# Reading a Binding Surface: L-dopachrome Isomerase and a Small Designed Binder

What does this binder have to cover? The surface is a mixed one: two helix segments and the loops beside them, with greasy patches broken up by acidic side chains and a lysine. The target is L-dopachrome isomerase from the nematode *Panagrolaimus*, and the binder is a minibinder of 80 residues. Everything below, shapes and outcomes alike, is computed: each swap is judged on a modelled complex and on how favorable its interface looks, not on a measurement.

Target sequence: MPVLIVTTNLDKIAVPMNEAILDLSKVTAKVSGKPEAYISVVLNTNTFMSFGGTLEPSALVEFSTVEKFSVDKNVINELSEAVCKNIGVSKDRFFIKFNIMNPNQIAYDGKTIADFIKDLQQQK

Starting binder sequence: MVVYVVRDGDVEAVAEVSMEPGEGYIAVILRIKTPDGEKERYVFYIKDGKPNMADEKARKRYEKIIEKVVRRVLRELRRR

Modelled complex:
């Protein structure tokens, strides 16, 4: 259940919002190895923020997943390139925050992800 | 929003240009159709008369397209 949240101070008129969100969804699937059906992407524009002490274009990228996930150079490059391409913020103007979530701390369709995993193992 | 069509050889590009008052940047959504029919999309910004495109590979590949877009945008601003 990967989640990607991108926040930027750029105006929504500068970003092809729906196309950007859908491309970010495909990149998230690629780097996580999960089907797009399990992926959620949020793009927040028009946010007041600073980076490195300036108000120049910047972003904050948060990538979260429940499974064991190793951050390597390829994951960092793929996510960075997708943000540069779709949002237009230089890769030295954003952090990528990686979160490994406890499967009991995220829920879908009335169950925790931990319970979904148990149910799938019983029903395979 | 203002739309420009530019070409570099067999490459055709459509630039959707938006000006954000008070920001000092001109936002460009660049839509490219390559000779083999592939469609690509990039964004960049014009600041102080110069383009800033974060995608470095695209910036190098489409340098002439970007220059043509910048020239037309700056020319239009001067006419206003």
């Amino acid at each position: 259940m990967p989640v990607l949240i991108v926040t930027t101070n750029l105006d929504k008129i500068a970003v092809p919002m729906n196309e950007a969100i859908l491309d970010l969804s495909k990149v998230t699937a690629k780097v996580s190895g999960k089907p797009e059906a399990y992926i959620s992407v949020v793009l927040n524009t028009n946010t007041f923020m600073s980076f490195g002490g300036t108000l120049e274009p910047s972003a904050l990228v948060e990538f979260s997943t429940v499974e064991k996930f190793s951050v390597d150079k390829n994951v960092i490059n793929e996510l960075s390139e997708a943000v540069c391409k779709n949002i237009g913020v230089s890769k030295d103007r954003f952090f990528i925050k990686f979160n490994i979530m406890n499967p009991n701390q995220i829920a879908y369709d009335g169950k925790t992800i931990a319970d979904f995993i148990k149910d799938l193992q019983q029903q395979k | 929003m203002v739309v420009y069509v530019v070409r570099d050889g067999d490459v055709e590009a459509v630039a959707e240009v938006s000006m954000e008052p008070g920001e000092g940047y001109i936002a460009v959504i660049l839509r490219i159709k390559t000779p083999d029919g592939e469609k690509e999309r990039y964004v960049f910004y014009i600041k102080d008369g110069k383009p800033n495109m974060a995608d470095e590979k695209a910036r190098k590949r489409y340098e002439k397209i970007i220059e043509k877009v910048v020239r037309r945008v700056l020319r239009e601003l001067r006419r206003r």

On the target, Ile13, Ala14 and Pro16 form a greasy stretch, with acidic Glu19 close by. Across from them lie Cys84, Lys85, Asn86 and Ile87, running into a loop with Gly88 and Val89. Glu56 adds another negative charge. The starting binder meets this surface mostly with strands 3 and 4. Its Ala27 and Ile29 rest against Ala14, its Arg31 and Arg41 pair with Glu19, its Val43 sits against Pro16 and Ile87, its Lys47 pairs with Glu56, and its loop residue Ala54 nestles near Cys84, Gly88 and Val89. This is the first working design.

## 1. Trial 1: R41M

Arg41 sits on the binder's strand 4. What happens if its charged side chain becomes the flexible, uncharged one of methionine?

Prediction: R41M is predicted to diminish binding, so the working design keeps Arg41. The arginine lies against the target's Pro16 and Glu19, forms a salt bridge with Glu19, and hydrogen-bonds to Glu19's backbone and to Asn86. The model does not place the methionine variant reliably, so its new contacts cannot be read. A likely reason is that methionine has no charge to offer Glu19.

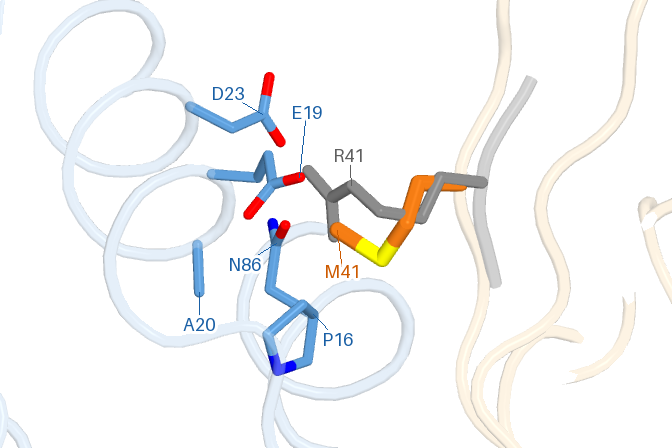
Close-up of R41M, with the old side chain in gray, the new one in orange, and the target's Pro16, Glu19, Ala20, Asp23 and Asn86 in blue. Each close-up shows one of several predicted models, with close polar atoms joined by dashes; the text counts only contacts that most of the models share.

## 2. Trial 2: R31T

Arg31, on the binder's strand 3, also faces the target's Glu19. Can a short, neutral threonine stand in for it?

Prediction: R31T is predicted to diminish binding severely, and the swap is dropped. In the working design Arg31 makes a salt bridge with Glu19. Threonine carries no charge to make one, which probably contributes to the loss, though the variant's own pose is too uncertain to show what it does instead.

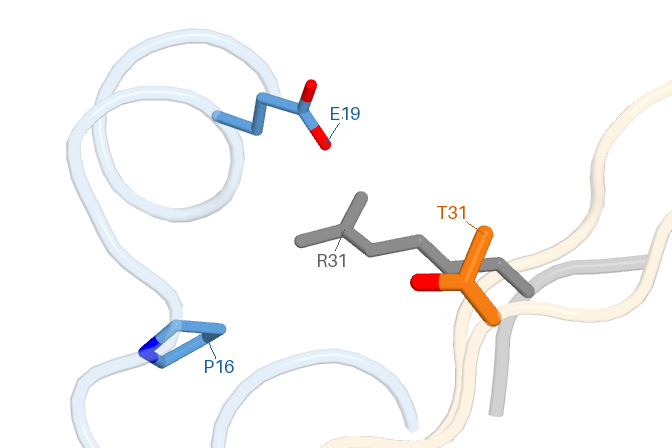
Close-up of R31T beside the target's Pro16 and Glu19.

## 3. Trial 3: Y25A

Tyr25 lies in a binder loop and has no steady contact with the target. Does it matter if its ring is trimmed to alanine?

Prediction: it seems to matter a great deal, as Y25A is predicted to diminish binding by a wide margin. Tyr25 stays. The contacts do not explain this: the tyrosine shows no lasting one to lose, and the alanine variant is not modelled with confidence.

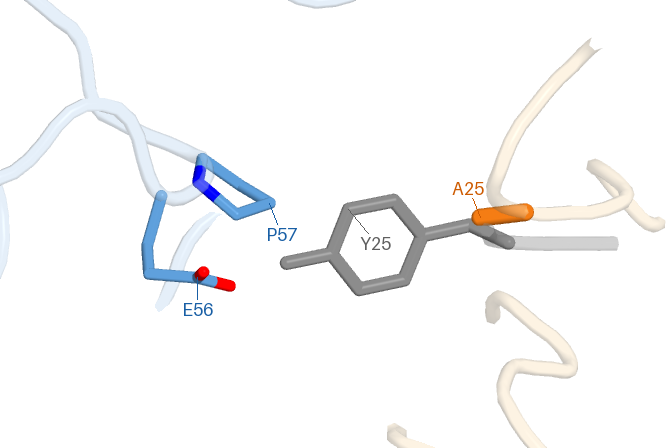
Close-up of Y25A, with the target's Glu56 and Pro57.

## 4. Trial 4: S18Q/Y25R/A27L

Now three swaps at once. Ser18 on strand 2 touches the target's Ile13, Tyr25 is the loop residue just met, and Ala27 on strand 3 rests against Ala14. What if they become glutamine, arginine and leucine?

Prediction: together, S18Q/Y25R/A27L are predicted to diminish binding heavily, and none is kept. No trustworthy pose emerges for any of the three new side chains. Losing Tyr25 was costly on its own, so that may be part of the answer, but this trial cannot divide the blame.

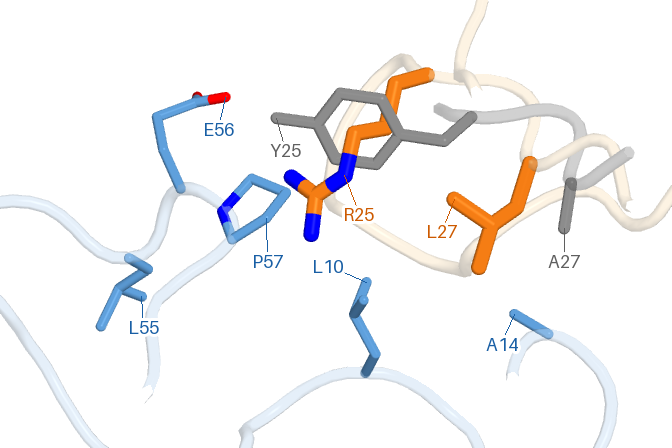
Close-up of Y25R and A27L, with the target's Leu10, Ala14, Leu55, Glu56 and Pro57.

## 5. Trial 5: A27P

Take Ala27 alone. What does proline, still small and nonpolar, do in its place on strand 3?

Prediction: A27P is predicted to boost binding, and Pro27 joins the working design. Before the swap, alanine rests against the target's Ala14; afterwards, proline does the same. With the listed contact unchanged, the contacts do not account for the gain.

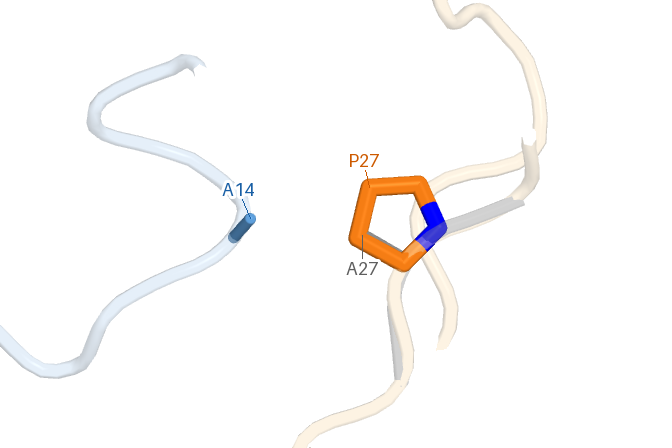
Close-up of A27P beside the target's Ala14.

## 6. Trial 6: S18D

Ser18 is small and uncharged, and it touches the target's Ile13. What if it becomes aspartate?

Prediction: S18D is predicted to diminish binding sharply, so Ser18 remains. The new side chain has no dependable position in the model. One plausible reason is that a negative charge is poorly suited to a spot next to greasy Ile13.

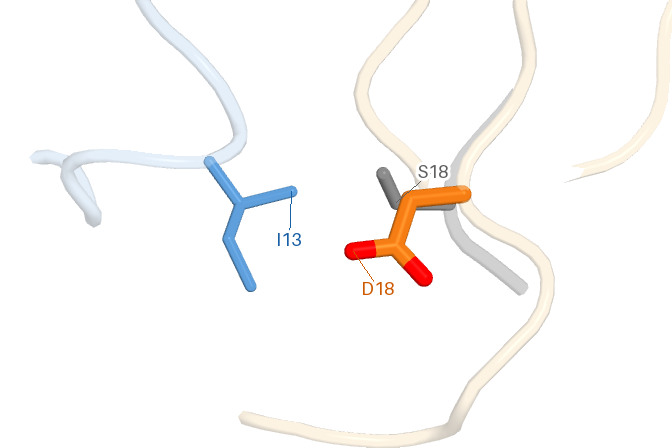
Close-up of S18D beside the target's Ile13.

## 7. Trial 7: R41E

Back to Arg41, the partner of the target's Glu19. What if its charge is reversed?

Prediction: with R41E, binding is predicted to diminish drastically, and the working design is unchanged. Arginine's salt bridge and hydrogen bonds at Glu19, and its hydrogen bond to Asn86, have no readable replacement. Glutamate would bring a negative charge towards a negative Glu19, and that repulsion is a reasonable inference for the damage.

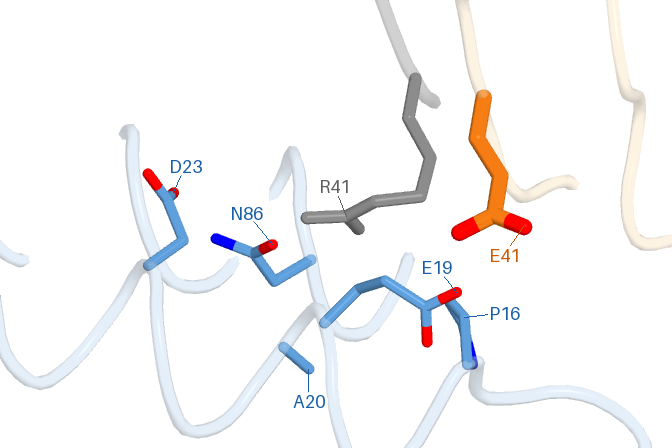
Close-up of R41E, with the target's Pro16, Glu19, Ala20, Asp23 and Asn86.

## 8. Trial 8: A54R

Ala54 is a loop residue whose small side chain fits against the target's Cys84, Gly88, Val89 and Ser90. Is there space, and use, for a long arginine?

Prediction: A54R is predicted to diminish binding strongly, and Ala54 is retained. The alanine's contacts are close and mostly nonpolar. Arginine is far larger and charged, so it probably cannot fit as snugly, although the uncertain model does not show where it goes.

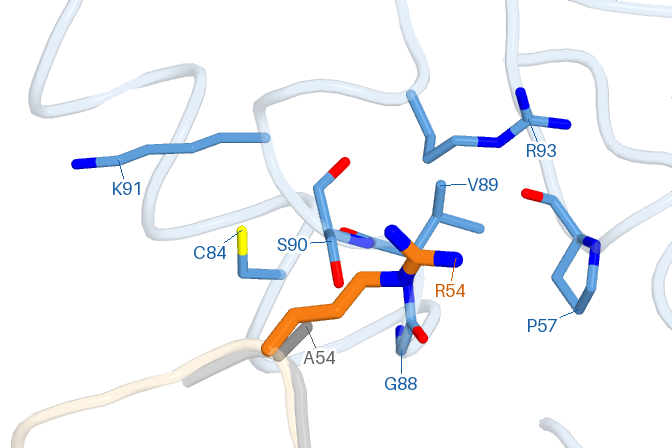
Close-up of A54R, the variant laid onto the earlier design's pose, with the target's Pro57, Cys84, Gly88, Val89, Ser90, Lys91 and Arg93.

## 9. Trial 9: S18P/M19V/R31Y

Another set of three. Ser18 touches the target's Ile13, Met19 in the next loop has no steady contact, and Arg31 pairs with Glu19. What if they become proline, valine and tyrosine?

Prediction: the combination S18P/M19V/R31Y is predicted to diminish binding greatly, and all three are set aside. None of the new residues is placed convincingly. Tyrosine, like the threonine tried earlier at position 31, lacks the positive charge that pairs with Glu19. That may contribute, but the three effects cannot be separated.

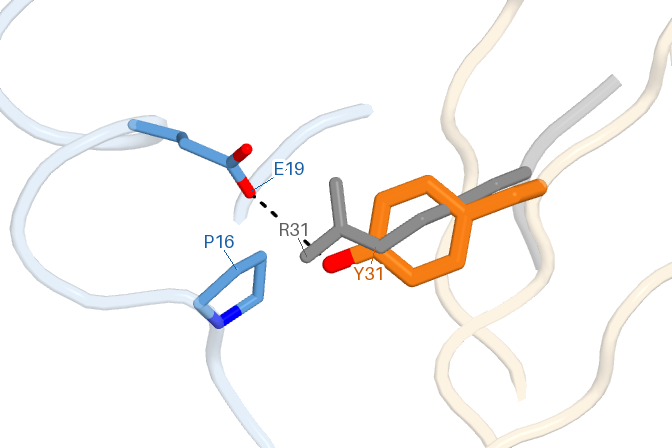
Close-up of R31Y beside the target's Pro16 and Glu19.

## 10. Trial 10: Y45R

Tyr45, on strand 4, lies against the target's Pro57. What does it mean to trade its ring for arginine's long, charged chain?

Prediction: Y45R is predicted to boost binding greatly, and Arg45 enters the working design beside Pro27. Arginine keeps the contact with Pro57, adds one with Leu10, and its side chain hydrogen-bonds to the backbone of Gly88. The likely benefit is a side chain long enough to touch greasy neighbors and polar enough to hydrogen-bond as well.

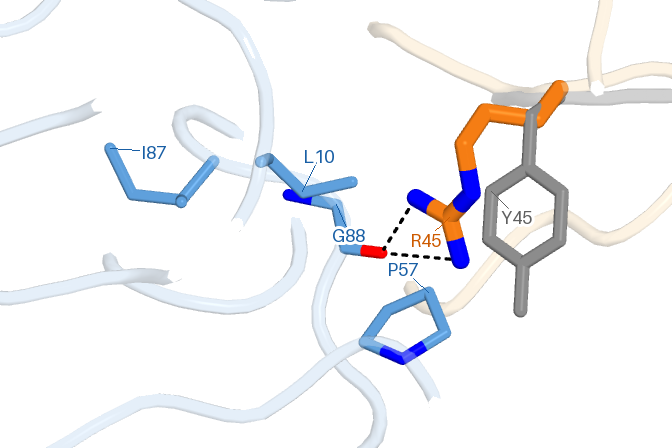
Close-up of Y45R, with the target's Leu10, Pro57, Ile87 and Gly88.

## 11. Trial 11: R41P

Proline did no harm at position 27. Does it also suit position 41?

Prediction: no; R41P is predicted to diminish binding severely, and Arg41 stays. Proline still touches the target's Pro16 and Glu19, but the salt bridge and hydrogen bonds are gone. Elsewhere, Ser18 loses Ile13, Tyr25 loses Leu10, and Glu23 is no longer near like-charged Asp11. Proline probably fails because it keeps some packing but has no charge to replace arginine's.

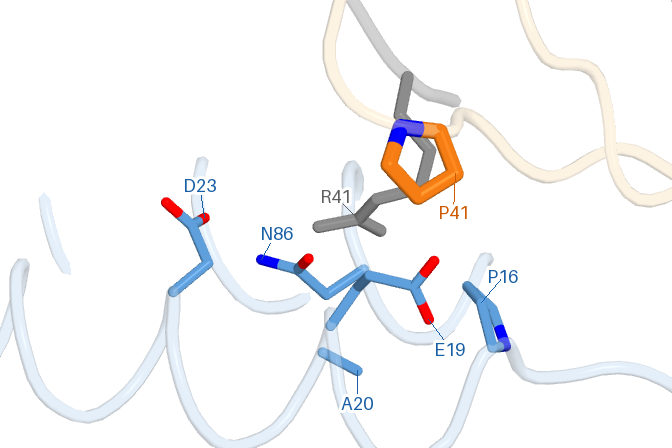
Close-up of R41P, with the target's Pro16, Glu19, Ala20, Asp23 and Asn86.

## 12. Trial 12: K57N

Lys57, on the binder's helix 1, forms a salt bridge with the target's Glu81. How much does that pairing count for?

Prediction: apparently little, since K57N is predicted to leave binding about the same. The swap is not adopted. Asparagine has no steady contact with the target, so the bridge disappears without a clear cost. This exposed charge pair may simply add little here.

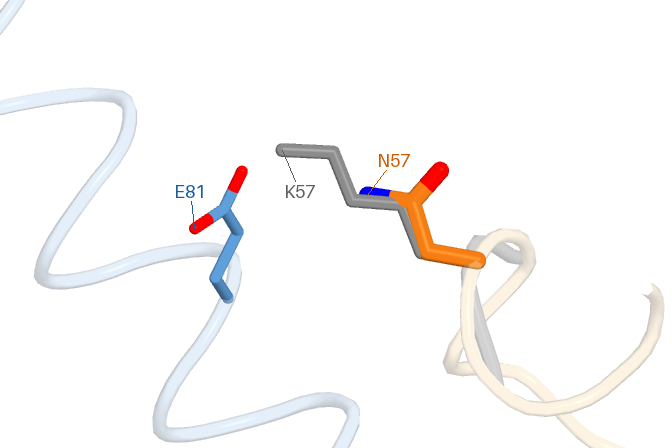
Close-up of K57N beside the target's Glu81.

## 13. Trial 13: V43A

Val43, on strand 4, sits against the target's Pro16 and Ile87. Would a smaller greasy residue do?

Prediction: V43A is predicted to diminish binding by a large amount, so valine remains. Alanine no longer reaches Pro16 or Ile87, though its backbone hydrogen-bonds with the backbone of Lys85. The binder's Lys57 also loses Glu81, a loss that cost little in the previous trial. The missing greasy bulk is the likelier reason.

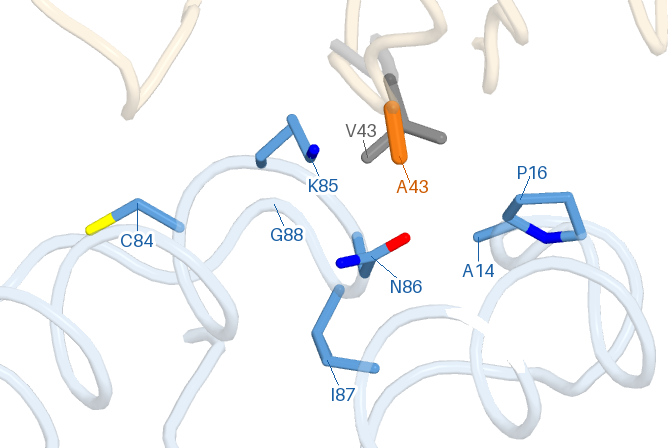
Close-up of V43A, with the target's Ala14, Pro16, Cys84, Lys85, Asn86, Ile87 and Gly88.

## 14. Trial 14: R41F

Position 41 again: what does an aromatic ring do where arginine pairs with the target's Glu19?

Prediction: R41F is predicted to make almost no difference, and the working design keeps arginine. Phenylalanine gives up the salt bridge and side-chain hydrogen bonds, but lies against Pro16, Glu19, Ala20 and Asn86, while its backbone hydrogen-bonds to Lys85. Nearby, Ile29 gains Ala14 and Val15, Asp55 gains Lys85, and Val43 loses Pro16. Broad packing by the ring may make up for the lost charge.

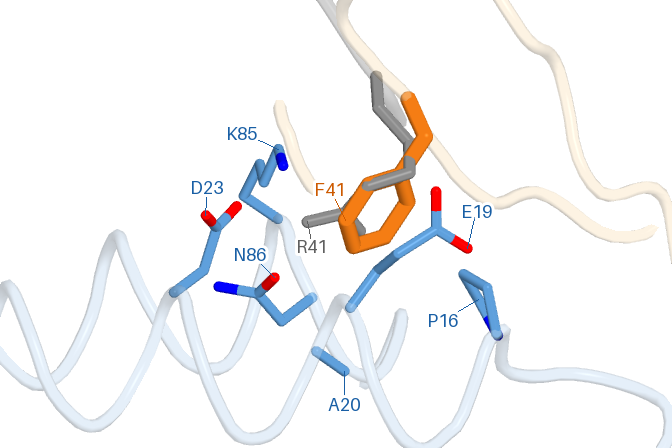
Close-up of R41F, with the target's Pro16, Glu19, Ala20, Asp23, Lys85 and Asn86.

## 15. Trial 15: V43E

What if Val43, in its greasy setting, becomes a glutamate?

Prediction: V43E is predicted to diminish binding profoundly, and Val43 stays. Valine's contacts are with the target's Pro16 and Ile87, both nonpolar. A charged side chain is probably unwelcome there, though the model gives no firm view of the glutamate.

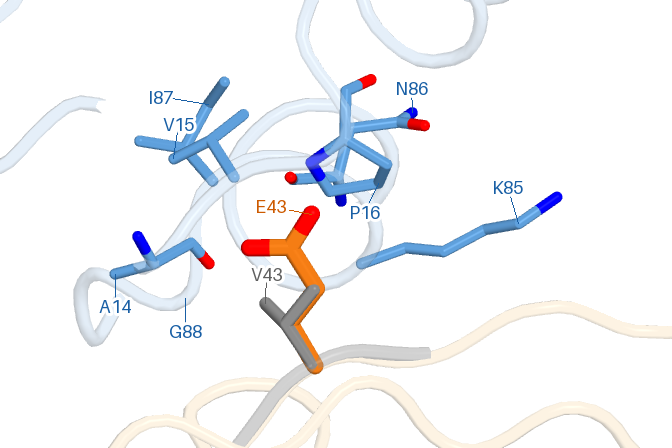
Close-up of V43E, the variant laid onto the earlier design's pose, with the target's Ala14, Val15, Pro16, Lys85, Asn86, Ile87 and Gly88.

## 16. Trial 16: E23A/G24K/D55F

Three loop swaps together. Glu23 sits near the target's like-charged Asp11, Gly24 has no steady contact, and Asp55 only grazes Cys84 and Lys85. What if they become alanine, lysine and phenylalanine?

Prediction: as a group, E23A/G24K/D55F are predicted to boost binding, and all three are carried forward. Phe55 now lies against Glu81, Cys84 and Lys85. Ala23 no longer sets a negative charge near Asp11, and Lys24 touches nothing steadily. Tyr25 trades Leu10 for Pro57 and a hydrogen bond to Glu56. The larger ring at 55 may help, but no variant isolates it.

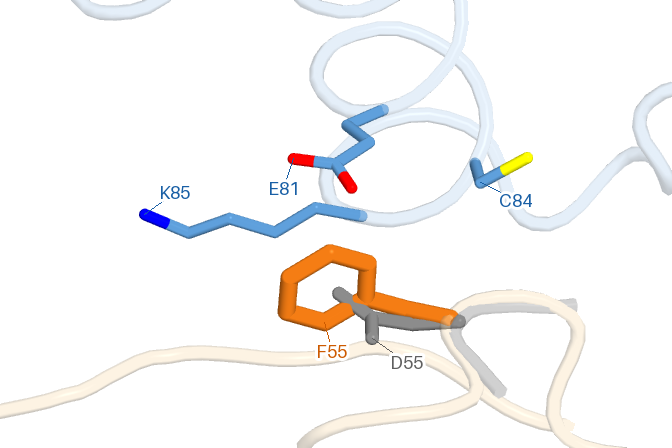
Close-up of D55F, with the target's Glu81, Cys84 and Lys85.

## 17. Trial 17: A54T

Ala54 still rests against the target's Cys84, Gly88 and Val89. Does threonine, only modestly larger but more polar, fit there?

Prediction: A54T is predicted to diminish binding markedly, and Ala54 is kept. The threonine has no reliable pose. As with arginine here, added size, added polarity or both could be at fault.

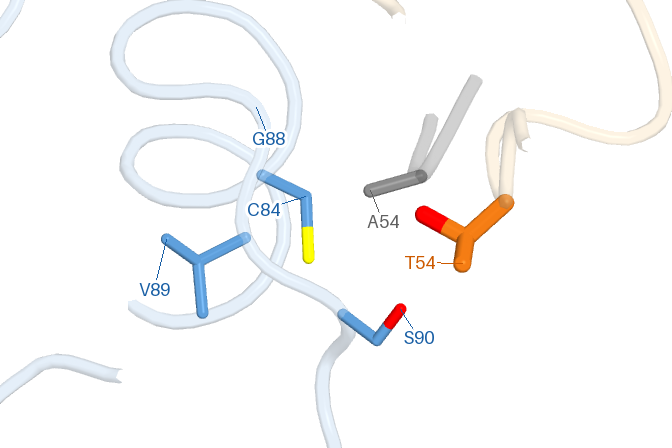
Close-up of A54T, with the target's Cys84, Gly88, Val89 and Ser90.

## The design that stands at the end

The best design overall is the one reached with E23A/G24K/D55F, which also carries A27P and Y45R. It is predicted to bind far better than the starting design, and its modelled interface is confident.

Final binder sequence: MVVYVVRDGDVEAVAEVSMEPGAKYIPVILRIKTPDGEKERYVFRIKDGKPNMAFEKARKRYEKIIEKVVRRVLRELRRR

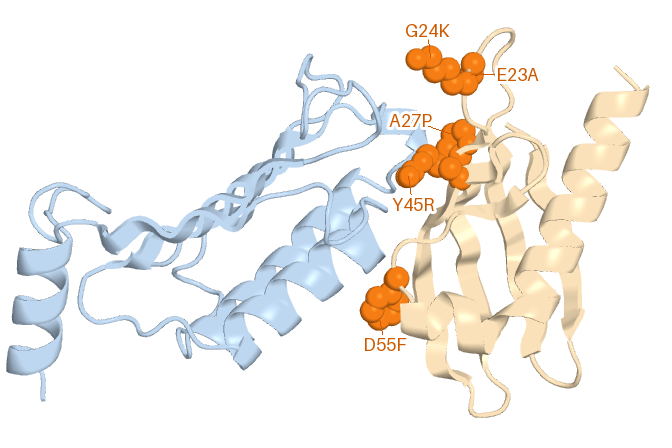
The whole final complex, with the target in pale blue, the binder in pale orange, and the side chains that differ from the start as orange spheres.

## What this target wants from a binder

What, then, do the predictions favor? First, positive charge facing the target's Glu19. Arg31 looks important: threonine alone is costly, and tyrosine fails in company. Position 41 accepts arginine or, about equally, phenylalanine, but not methionine, proline or glutamate.

Second, a close greasy fit. Position 43 favors valine against Pro16 and Ile87; alanine is too small and glutamate is charged. Position 54 favors alanine, with threonine and arginine both to be avoided. Position 27 favors proline over alanine, for reasons the contacts do not show, while leucine was tried only alongside other swaps. Serine is best kept at 18, where aspartate is harmful by itself.

Third, arginine at 45, which combines packing on Leu10 and Pro57 with a hydrogen bond to the backbone of Gly88. Tyr25 should stay, even though its importance was not visible in its first contacts. Phenylalanine at 55 is promising, but its share of a joint gain is unknown. The Lys57 salt bridge with Glu81 looks dispensable.